# Reading an Interface Edit by Edit: A Minibinder on a bAvd-like Protein

Target, a bAvd-like domain-containing protein from the Patescibacteria group, possibly one domain of it: MSIHTHTPIVEFGPDIPIFTKLYALYSAIAETLPSFPKTQRYSLGERLERIMLDILELLFFVPLSPNKLETLQAMSVKVDLLKVLLRLAKDTQSISEGRYLNLQEMLQEIGKMLGGWIRATKQTEKT

Starting design, a 65-residue minibinder: SRLAELLKSFYLQYGPAAGISKEKVEELVERLENADDEEYVKLVKEIMELLKKAFEKYFKEKAKQ

A model of the two together, with the target as the first chain:
Amino acid sequence: MSIHTHTPIVEFGPDIPIFTKLYALYSAIAETLPSFPKTQRYSLGERLERIMLDILELLFFVPLSPNKLETLQAMSVKVDLLKVLLRLAKDTQSISEGRYLNLQEMLQEIGKMLGGWIRATKQTEKT
Amino acid sequence: SRLAELLKSFYLQYGPAAGISKEKVEELVERLENADDEEYVKLVKEIMELLKKAFEKYFKEKAKQ
């Protein structure tokens, strides 16, 4: 009988473009941290790095997560937090306006990828 | 550091299956603890490349069934 019941290929597979974007973003943040003013480097700077790495940890957990949607939504919350902290880094002059715009563009693209992944996951986790 | 925590967490979840040894993780953690700014940035890139390859290897093996 027909077996045309397979779902489309999900975004999460051996080609992980969101990881490539997150790696590029993390590398850019890490390269700028030594240039932060001392008053901000070990507070705001460290928090930026921590949130970035929390997102990566959640990404690595998605395949093992018993509730993938919840894990992806937790990532989305932290992506939104990172957007706010990057704006604060610009406002406190820890990063330049040009650097800020570049990092925010990367983060917005990550947010779009994650949003698409969340929608696809909702489709497959209907019960 | 948070990066060291991520590396250890990844190892616990995927390490042997992904081809990362405990000894390699311990070496990288020690280097992170002693890194100046220049070495830290190098370690970020080295660790991220290691994790990417390990992650891809793990899911390639899992996809074989």

Look first at the site. The target offers a mostly helical surface with a greasy stretch along it: F19, Y23, Y26, L53, L56, F60, P63 and L64, joined by F12, P14 and I16 from a loop. Around that stretch sit charged residues: E31, R41, E49, R50, D54 and E57. The binder meets this surface with two helices, its first and its third.

Every structure and every outcome here is computed, not measured; the effects on binding are plausible, but they remain predictions.

Each edit is tried on the working design, meaning the best one so far. If the edited design ranks higher, it becomes the working design; otherwise the edit is dropped. Try to answer each question before reading on.

## D37N/M48S

Q: Both edits fall on the binder's helix 3. D37 rests against the target's P34 and forms a salt bridge with its R41, while M48 lies against the target's Y23 and Y26. What happens when D37 becomes N and M48 becomes S?

A: The pair is strongly disfavored by the calculation, and the working design stays as it is. The model gives no trustworthy placement for the edited binder, so there are no new contacts to read. Both edits remove something that seems useful, a charge facing R41 and a greasy side chain facing two tyrosines, but the pair can't tell us which loss matters more.

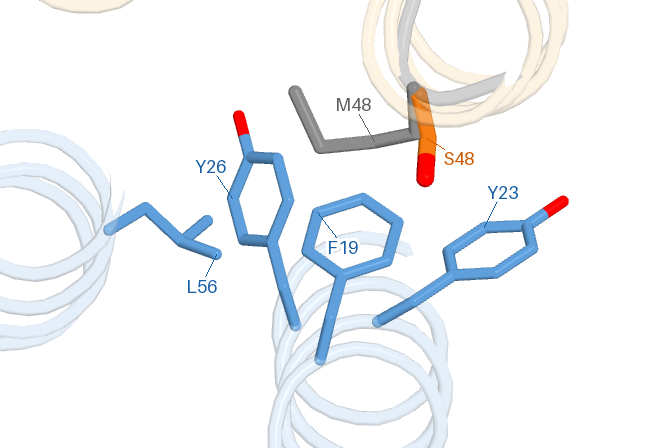
Close-up of M48S laid onto the earlier design's pose, with the old side chain in gray, the new one in orange and the target's F19, Y23, Y26 and L56 in blue. The close-ups each come from a single predicted structure, whose polar contacts are dashed; the text counts only contacts that most of the models share.

## Y14F/Y40H

Q: Y14, on helix 1, hydrogen-bonds to the backbone of the target's F60 and touches L64. Y40, on helix 3, hydrogen-bonds to the target's Y26 and E49 and also rests against E49. What if Y14 becomes F and Y40 becomes H?

A: A predicted gain, and both edits are carried forward. F14 gives up the hydrogen bond but lies against the target's F60 and L64, while H40 keeps its hydrogen bond to E49 and loses the one to Y26. Losing a hydroxyl probably costs little beside such greasy neighbors, though the two edits came together and their shares can't be separated.

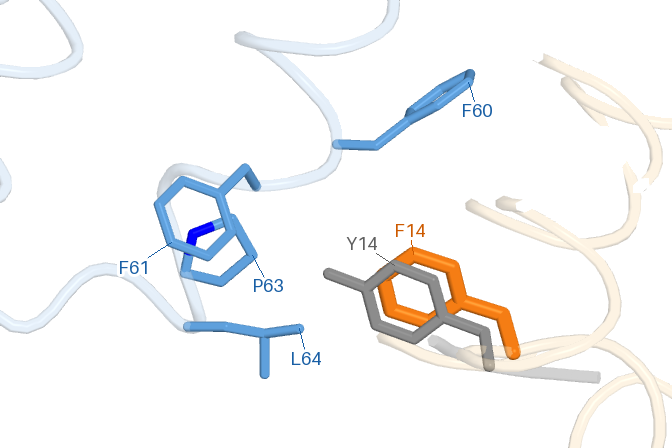
Close-up of Y14F with the target's F60, F61, P63 and L64.

## R2H/V41T

Q: R2, near the start of helix 1, forms salt bridges with the target's D54 and E57 and touches R50 and L53. V41, on helix 3, sits against the target's E31. Can H replace the first and T the second?

A: This design ranks far lower, so neither edit is kept. H2 now hydrogen-bonds to the target's E46 and R50, but both salt bridges are gone. T41 holds no steady contact, and H40 loses its hydrogen bond to the target's E49. The likeliest cost is the lost charge pairing at R2, though V41T may contribute.

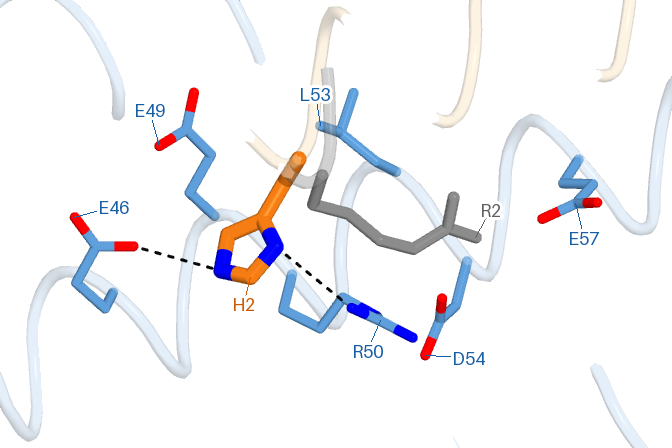
Close-up of R2H with the target's E46, E49, R50, L53, D54 and E57.

## D37Y

Q: Here is D37 again, this time edited alone. It still touches the target's P34 and pairs with R41. What does a large aromatic Y do in its place?

A: It scores below the working design, which is unchanged. Y37 actually makes more contacts nearby, resting against the target's P34, R41 and Y42 and hydrogen-bonding to Y42. Yet it carries no negative charge to pair with R41, which may be why the extra contact doesn't pay. Further along the helix, M48 also loses its touch on the target's F19 and L56.

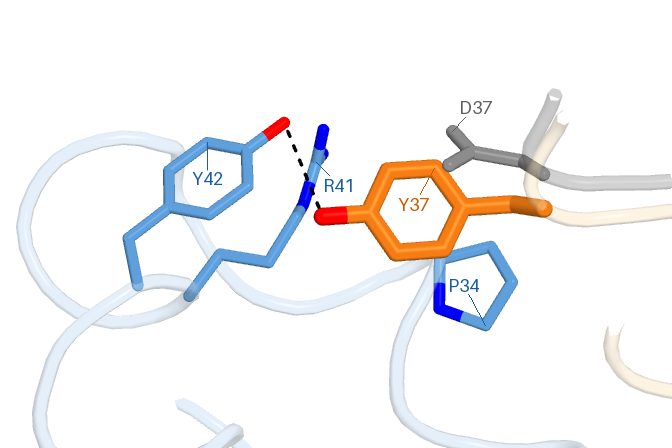
Close-up of D37Y with the target's P34, R41 and Y42.

## V44I/L51V

Q: Two greasy residues on helix 3 change to other greasy residues. V44 touches the target's Y26 and A30, and L51 touches its F60. Does trading V for I and L for V make a difference?

A: A large predicted loss, and the edits are dropped. I44 keeps the same two partners, and V51 even adds the target's F19 to F60. Elsewhere, F14 loses L64, D37 loses P34 and V41 loses E31, while D37 gains a hydrogen bond to Y42 and F55 gains F19. These mixed changes don't explain so large a drop, and the pair can't be untangled.

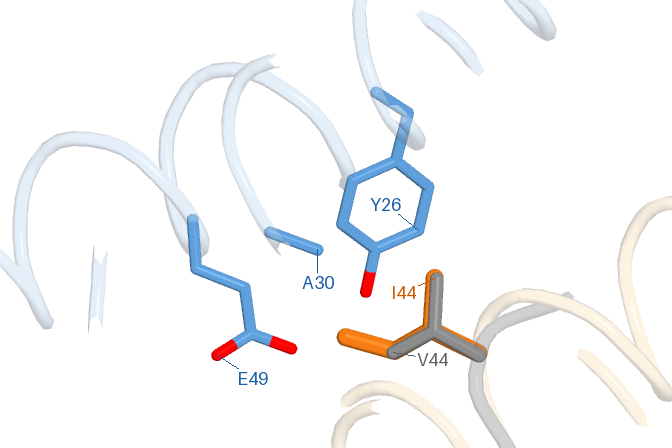
Close-up of V44I with the target's Y26, A30 and E49.

## F59G

Q: F59 sits toward the end of helix 3, against the target's P63. What if its side chain is removed altogether, leaving G?

A: The edit is disfavored by the calculation, and F59 stays. G59 has no steady contact with the target. F55 picks up the target's P14, but M48 loses F19. The simplest inference is that a greasy side chain is useful here, and glycine has none to offer.

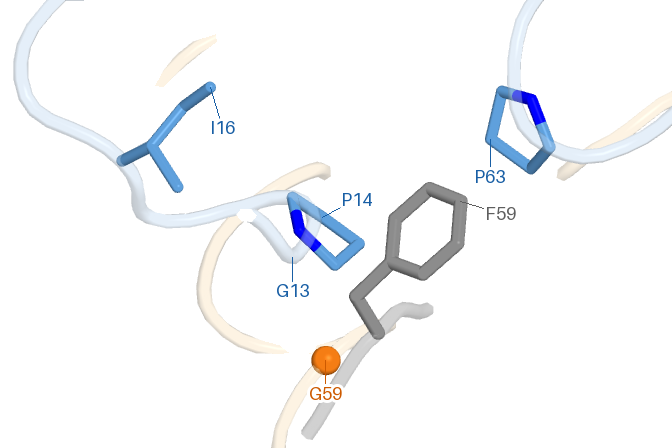
Close-up of F59G with the target's G13, P14, I16 and P63.

## F59L

Q: Same position, same starting residue: F59 against the target's P63. Now the replacement is L, smaller than F but still greasy. Which way does it go?

A: It ranks far higher, and L59 joins the working design. The new side chain touches the target's F12, I16 and P63. Nearby, the binder's F55 gains contact with the target's own L59, and the binder's Y58 gains P63. A compact greasy side chain probably suits this group of apolar residues better than the larger ring.

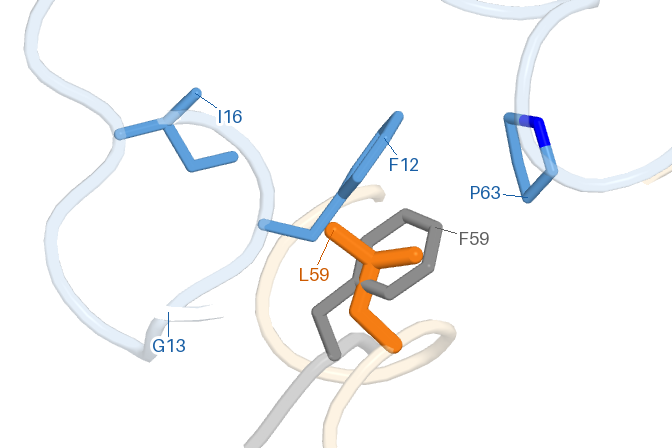
Close-up of F59L with the target's F12, G13, I16 and P63.

## L3F

Q: On helix 1, L3 touches the target's L53. Would a bigger, aromatic F find more to hold?

A: It does find more, yet the result is a large predicted loss, and L3 remains. F3 reaches the target's Y26 as well as L53. In return, V44 loses A30, the binder's E49 loses Y23 and F55 loses I16, while F55 and L59 shift onto the target's D15. The added bulk may disturb contacts elsewhere more than it helps locally.

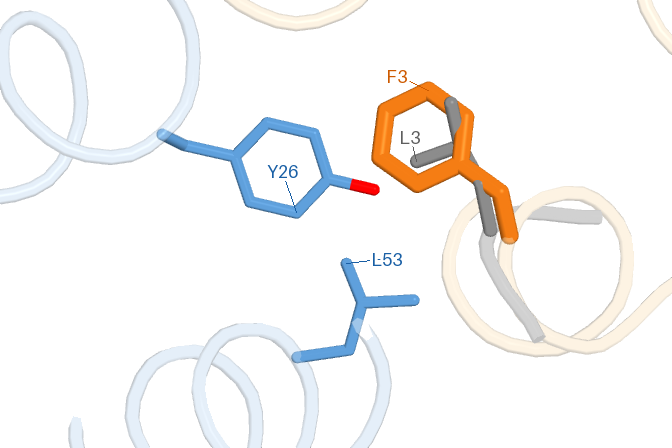
Close-up of L3F with the target's Y26 and L53.

## L51F

Q: L51 returns, now edited alone. It touches the target's F60. What does an aromatic F bring?

A: It scores above the working design and is carried forward. F51 rests against both F19 and F60 of the target. A larger aromatic side chain plausibly suits these two aromatic neighbors, although V51 touched the same pair in a design that fared badly, so the contact list alone doesn't settle the matter.

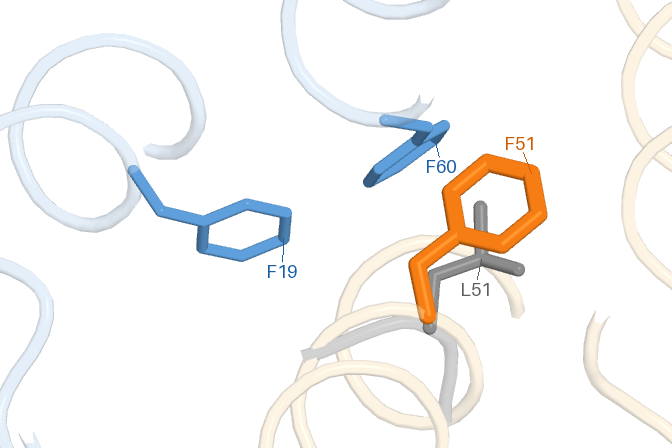
Close-up of L51F with the target's F19 and F60.

## H40L

Q: H40 arrived with an earlier edit, and its one listed contact is a hydrogen bond to the target's E49. Can L stand in for it?

A: The calculation disfavors this strongly, and H40 stays. The model offers no reliable placement for the variant, so its contacts can't be read. One likely factor is that leucine's side chain can't hydrogen-bond to the charged E49.

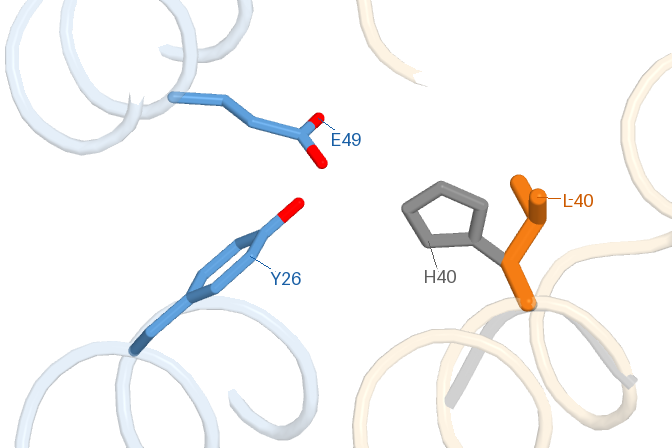
Close-up of H40L laid onto the earlier design's pose, with the target's Y26 and E49.

## F14R

Q: F14, the other half of that earlier pair, now rests against the target's F60. What if it becomes a long, charged R?

A: A predicted loss, so F14 is kept. R14 still touches F60 and even hydrogen-bonds to its backbone. Meanwhile F55 loses the target's F12, and both F55 and L59 move onto D15. A positive charge is probably a poor match for this greasy patch, and the hydrogen bond doesn't make up for it.

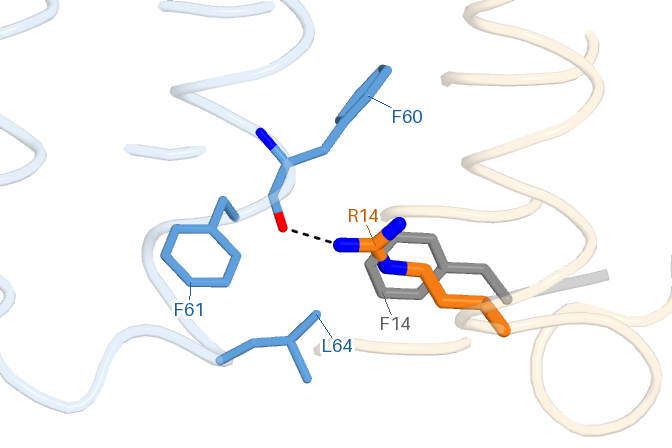
Close-up of F14R with the target's F60, F61 and L64.

## K45Y

Q: K45, on helix 3, forms a salt bridge with the target's E31. What happens if Y gives up that charge for an aromatic ring?

A: It ranks about level with the working design, so K45 is retained. Y45 touches the target's Y23, S27 and E31 and hydrogen-bonds to E31, while F55 loses F12. The new contacts seem roughly to offset the lost salt bridge.

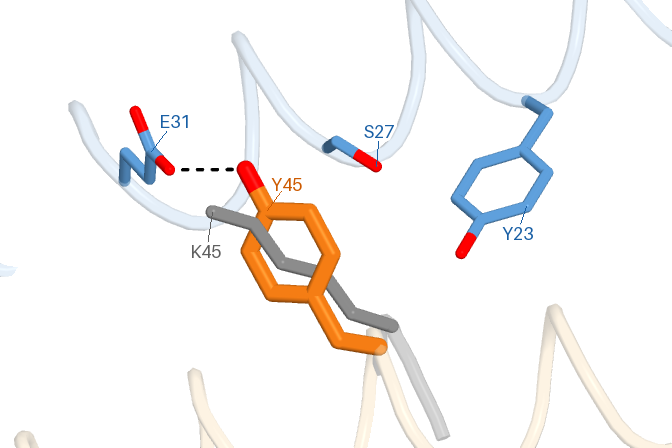
Close-up of K45Y with the target's Y23, S27 and E31.

## F55R

Q: F55 is among the busiest residues on helix 3, touching the target's F12, I16, L59, F60 and P63. Could R do its job?

A: This edit ranks far lower and is dropped. R55 forms a salt bridge with the target's D15, hydrogen-bonds to the backbone of L59 and F60, and still rests against F60 and P63. But its contacts with F12 and I16 disappear, the binder's E49 loses its hydrogen bond to Y23, and Y58 loses P63. Placing a charge in such greasy surroundings is the likely problem, even with new polar partners.

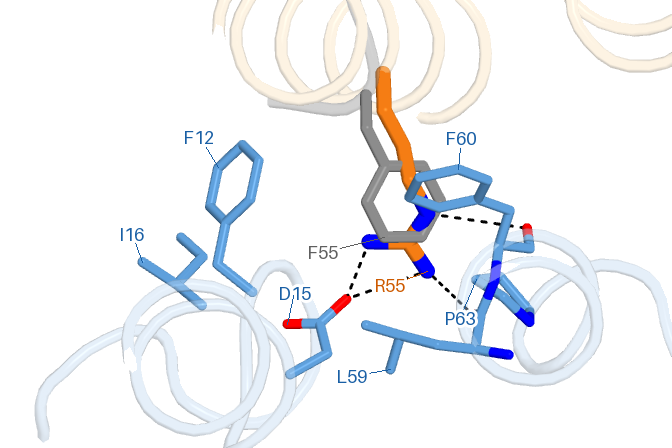
Close-up of F55R with the target's F12, D15, I16, L59, F60 and P63.

## L6W

Q: On helix 1, L6 lies against the target's L53, E57 and F60. Does the much larger W improve on it?

A: A large predicted loss, and L6 stays. W6 touches L53 and F60 and hydrogen-bonds to the backbone of L53. Nearby, however, R2 loses its contact with L53 and both its salt bridges, to D54 and E57. The bulky ring may well come at R2's expense.

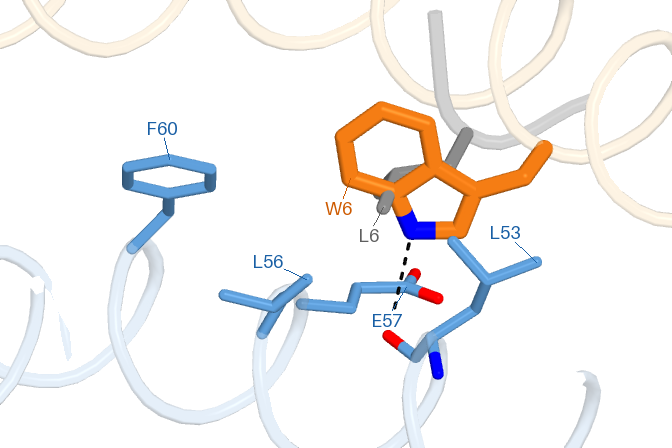
Close-up of L6W with the target's L53, L56, E57 and F60.

## Y58F/K62M

Q: Near the end of helix 3, Y58 rests against the target's P63, and K62 makes only slight contact with the same residue. What if both become greasier, as F and M?

A: The calculation sees no real difference, so the working design is unchanged. F58 touches P63 and L64, and M62 settles against P63, but F55 loses F12. The local gain may be cancelled by that loss, and the pair doesn't show what either edit does alone.

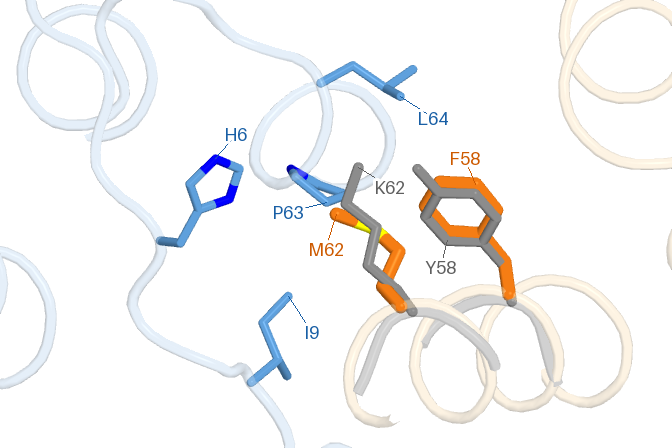
Close-up of Y58F/K62M with the target's H6, I9, P63 and L64.

## M48Q/K52F

Q: M48 now touches the target's F19, Y23, Y26 and L56, and K52 touches F19. What if M48 becomes polar Q while K52 becomes aromatic F?

A: The pair scores far below the working design, and neither edit is kept. Again the model gives no dependable placement, so no new contacts can be described. Polar Q is a doubtful match for M48's largely greasy surroundings, but K52F may share the blame.

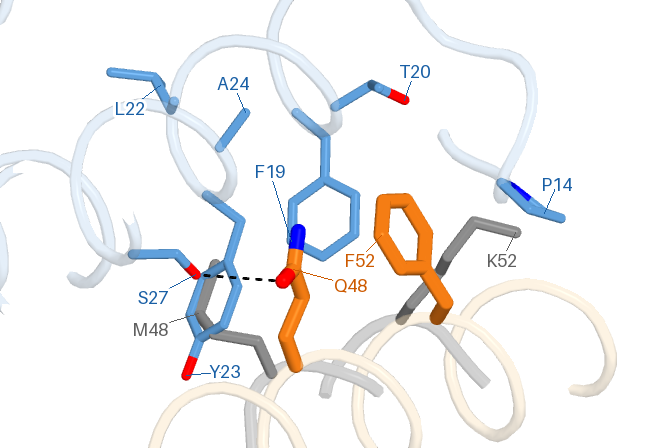
Close-up of M48Q/K52F with the target's P14, F19, T20, L22, Y23, A24 and S27.

## D37K

Q: D37 once more, still touching the target's P34 and paired with R41. What if its charge is reversed, with K?

A: It is strongly disfavored by the calculation, and D37 keeps its place. K37 puts a positive charge close to the target's positive R41, and the contact with P34 is gone. F55 also loses F12. Repulsion between like charges is the natural inference.

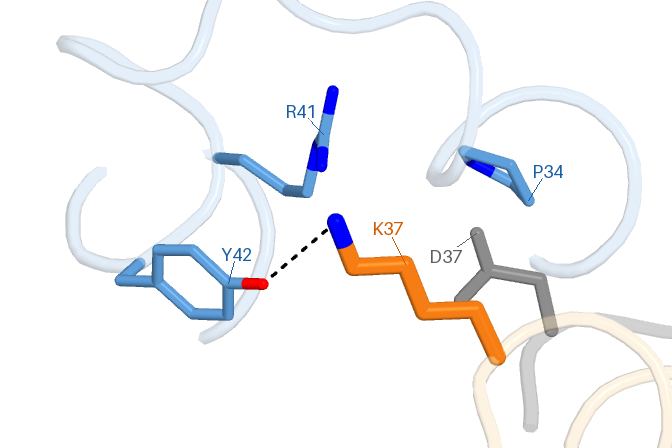
Close-up of D37K with the target's P34, R41 and Y42.

## The design that remains

The best design overall carries Y14F, Y40H, F59L and L51F, and it ranks far above the starting design by prediction.

Final design: SRLAELLKSFYLQFGPAAGISKEKVEELVERLENADDEEHVKLVKEIMELFKKAFEKYLKEKAKQ

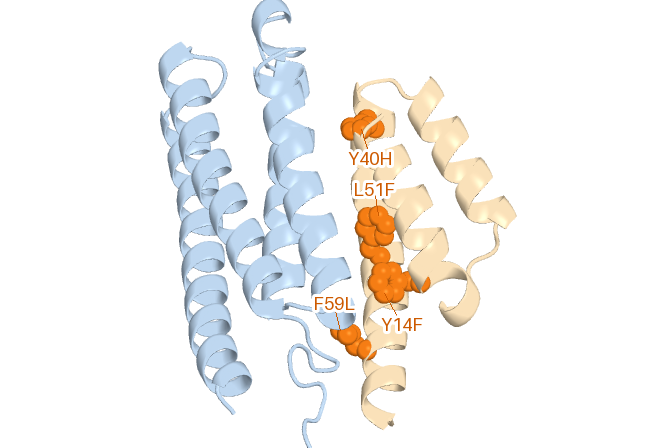
The whole final complex, with the target in pale blue, the binder in pale orange and the side chains that differ from the start as orange spheres.

## What this target wants from a binder

The predictions favor a greasy core on helix 3. Position 55 wants to stay aromatic rather than charged, beside the target's F12, I16, L59, F60 and P63. Position 59 favors leucine over phenylalanine, and phenylalanine over glycine. Position 51 favors phenylalanine over leucine, beside F19 and F60; valine there was tried only alongside another edit. Methionine at 48 looks worth keeping, since both polar replacements fared badly, but each came with a second edit.

On helix 1, position 14 favors phenylalanine over arginine, and its gain over tyrosine was shared with Y40H. Leucines at 3 and 6 are favored over the larger aromatics tried there, so more contact at one spot is no guarantee of a better design.

Around the core, charge should answer charge. D37 opposite the target's R41 is favored over tyrosine and lysine, and asparagine also fared badly in a pair. R2 facing D54 and E57 looks valuable, though its only replacement was tested together with V41T. At 40, histidine, which can hydrogen-bond to the target's E49, is favored over leucine. Position 45 is more tolerant: lysine and tyrosine rank about the same beside E31.

What the predictions advise against is placing charge in the greasy core, putting like charges together at R41, and adding bulk on helix 1 where leucine already fits.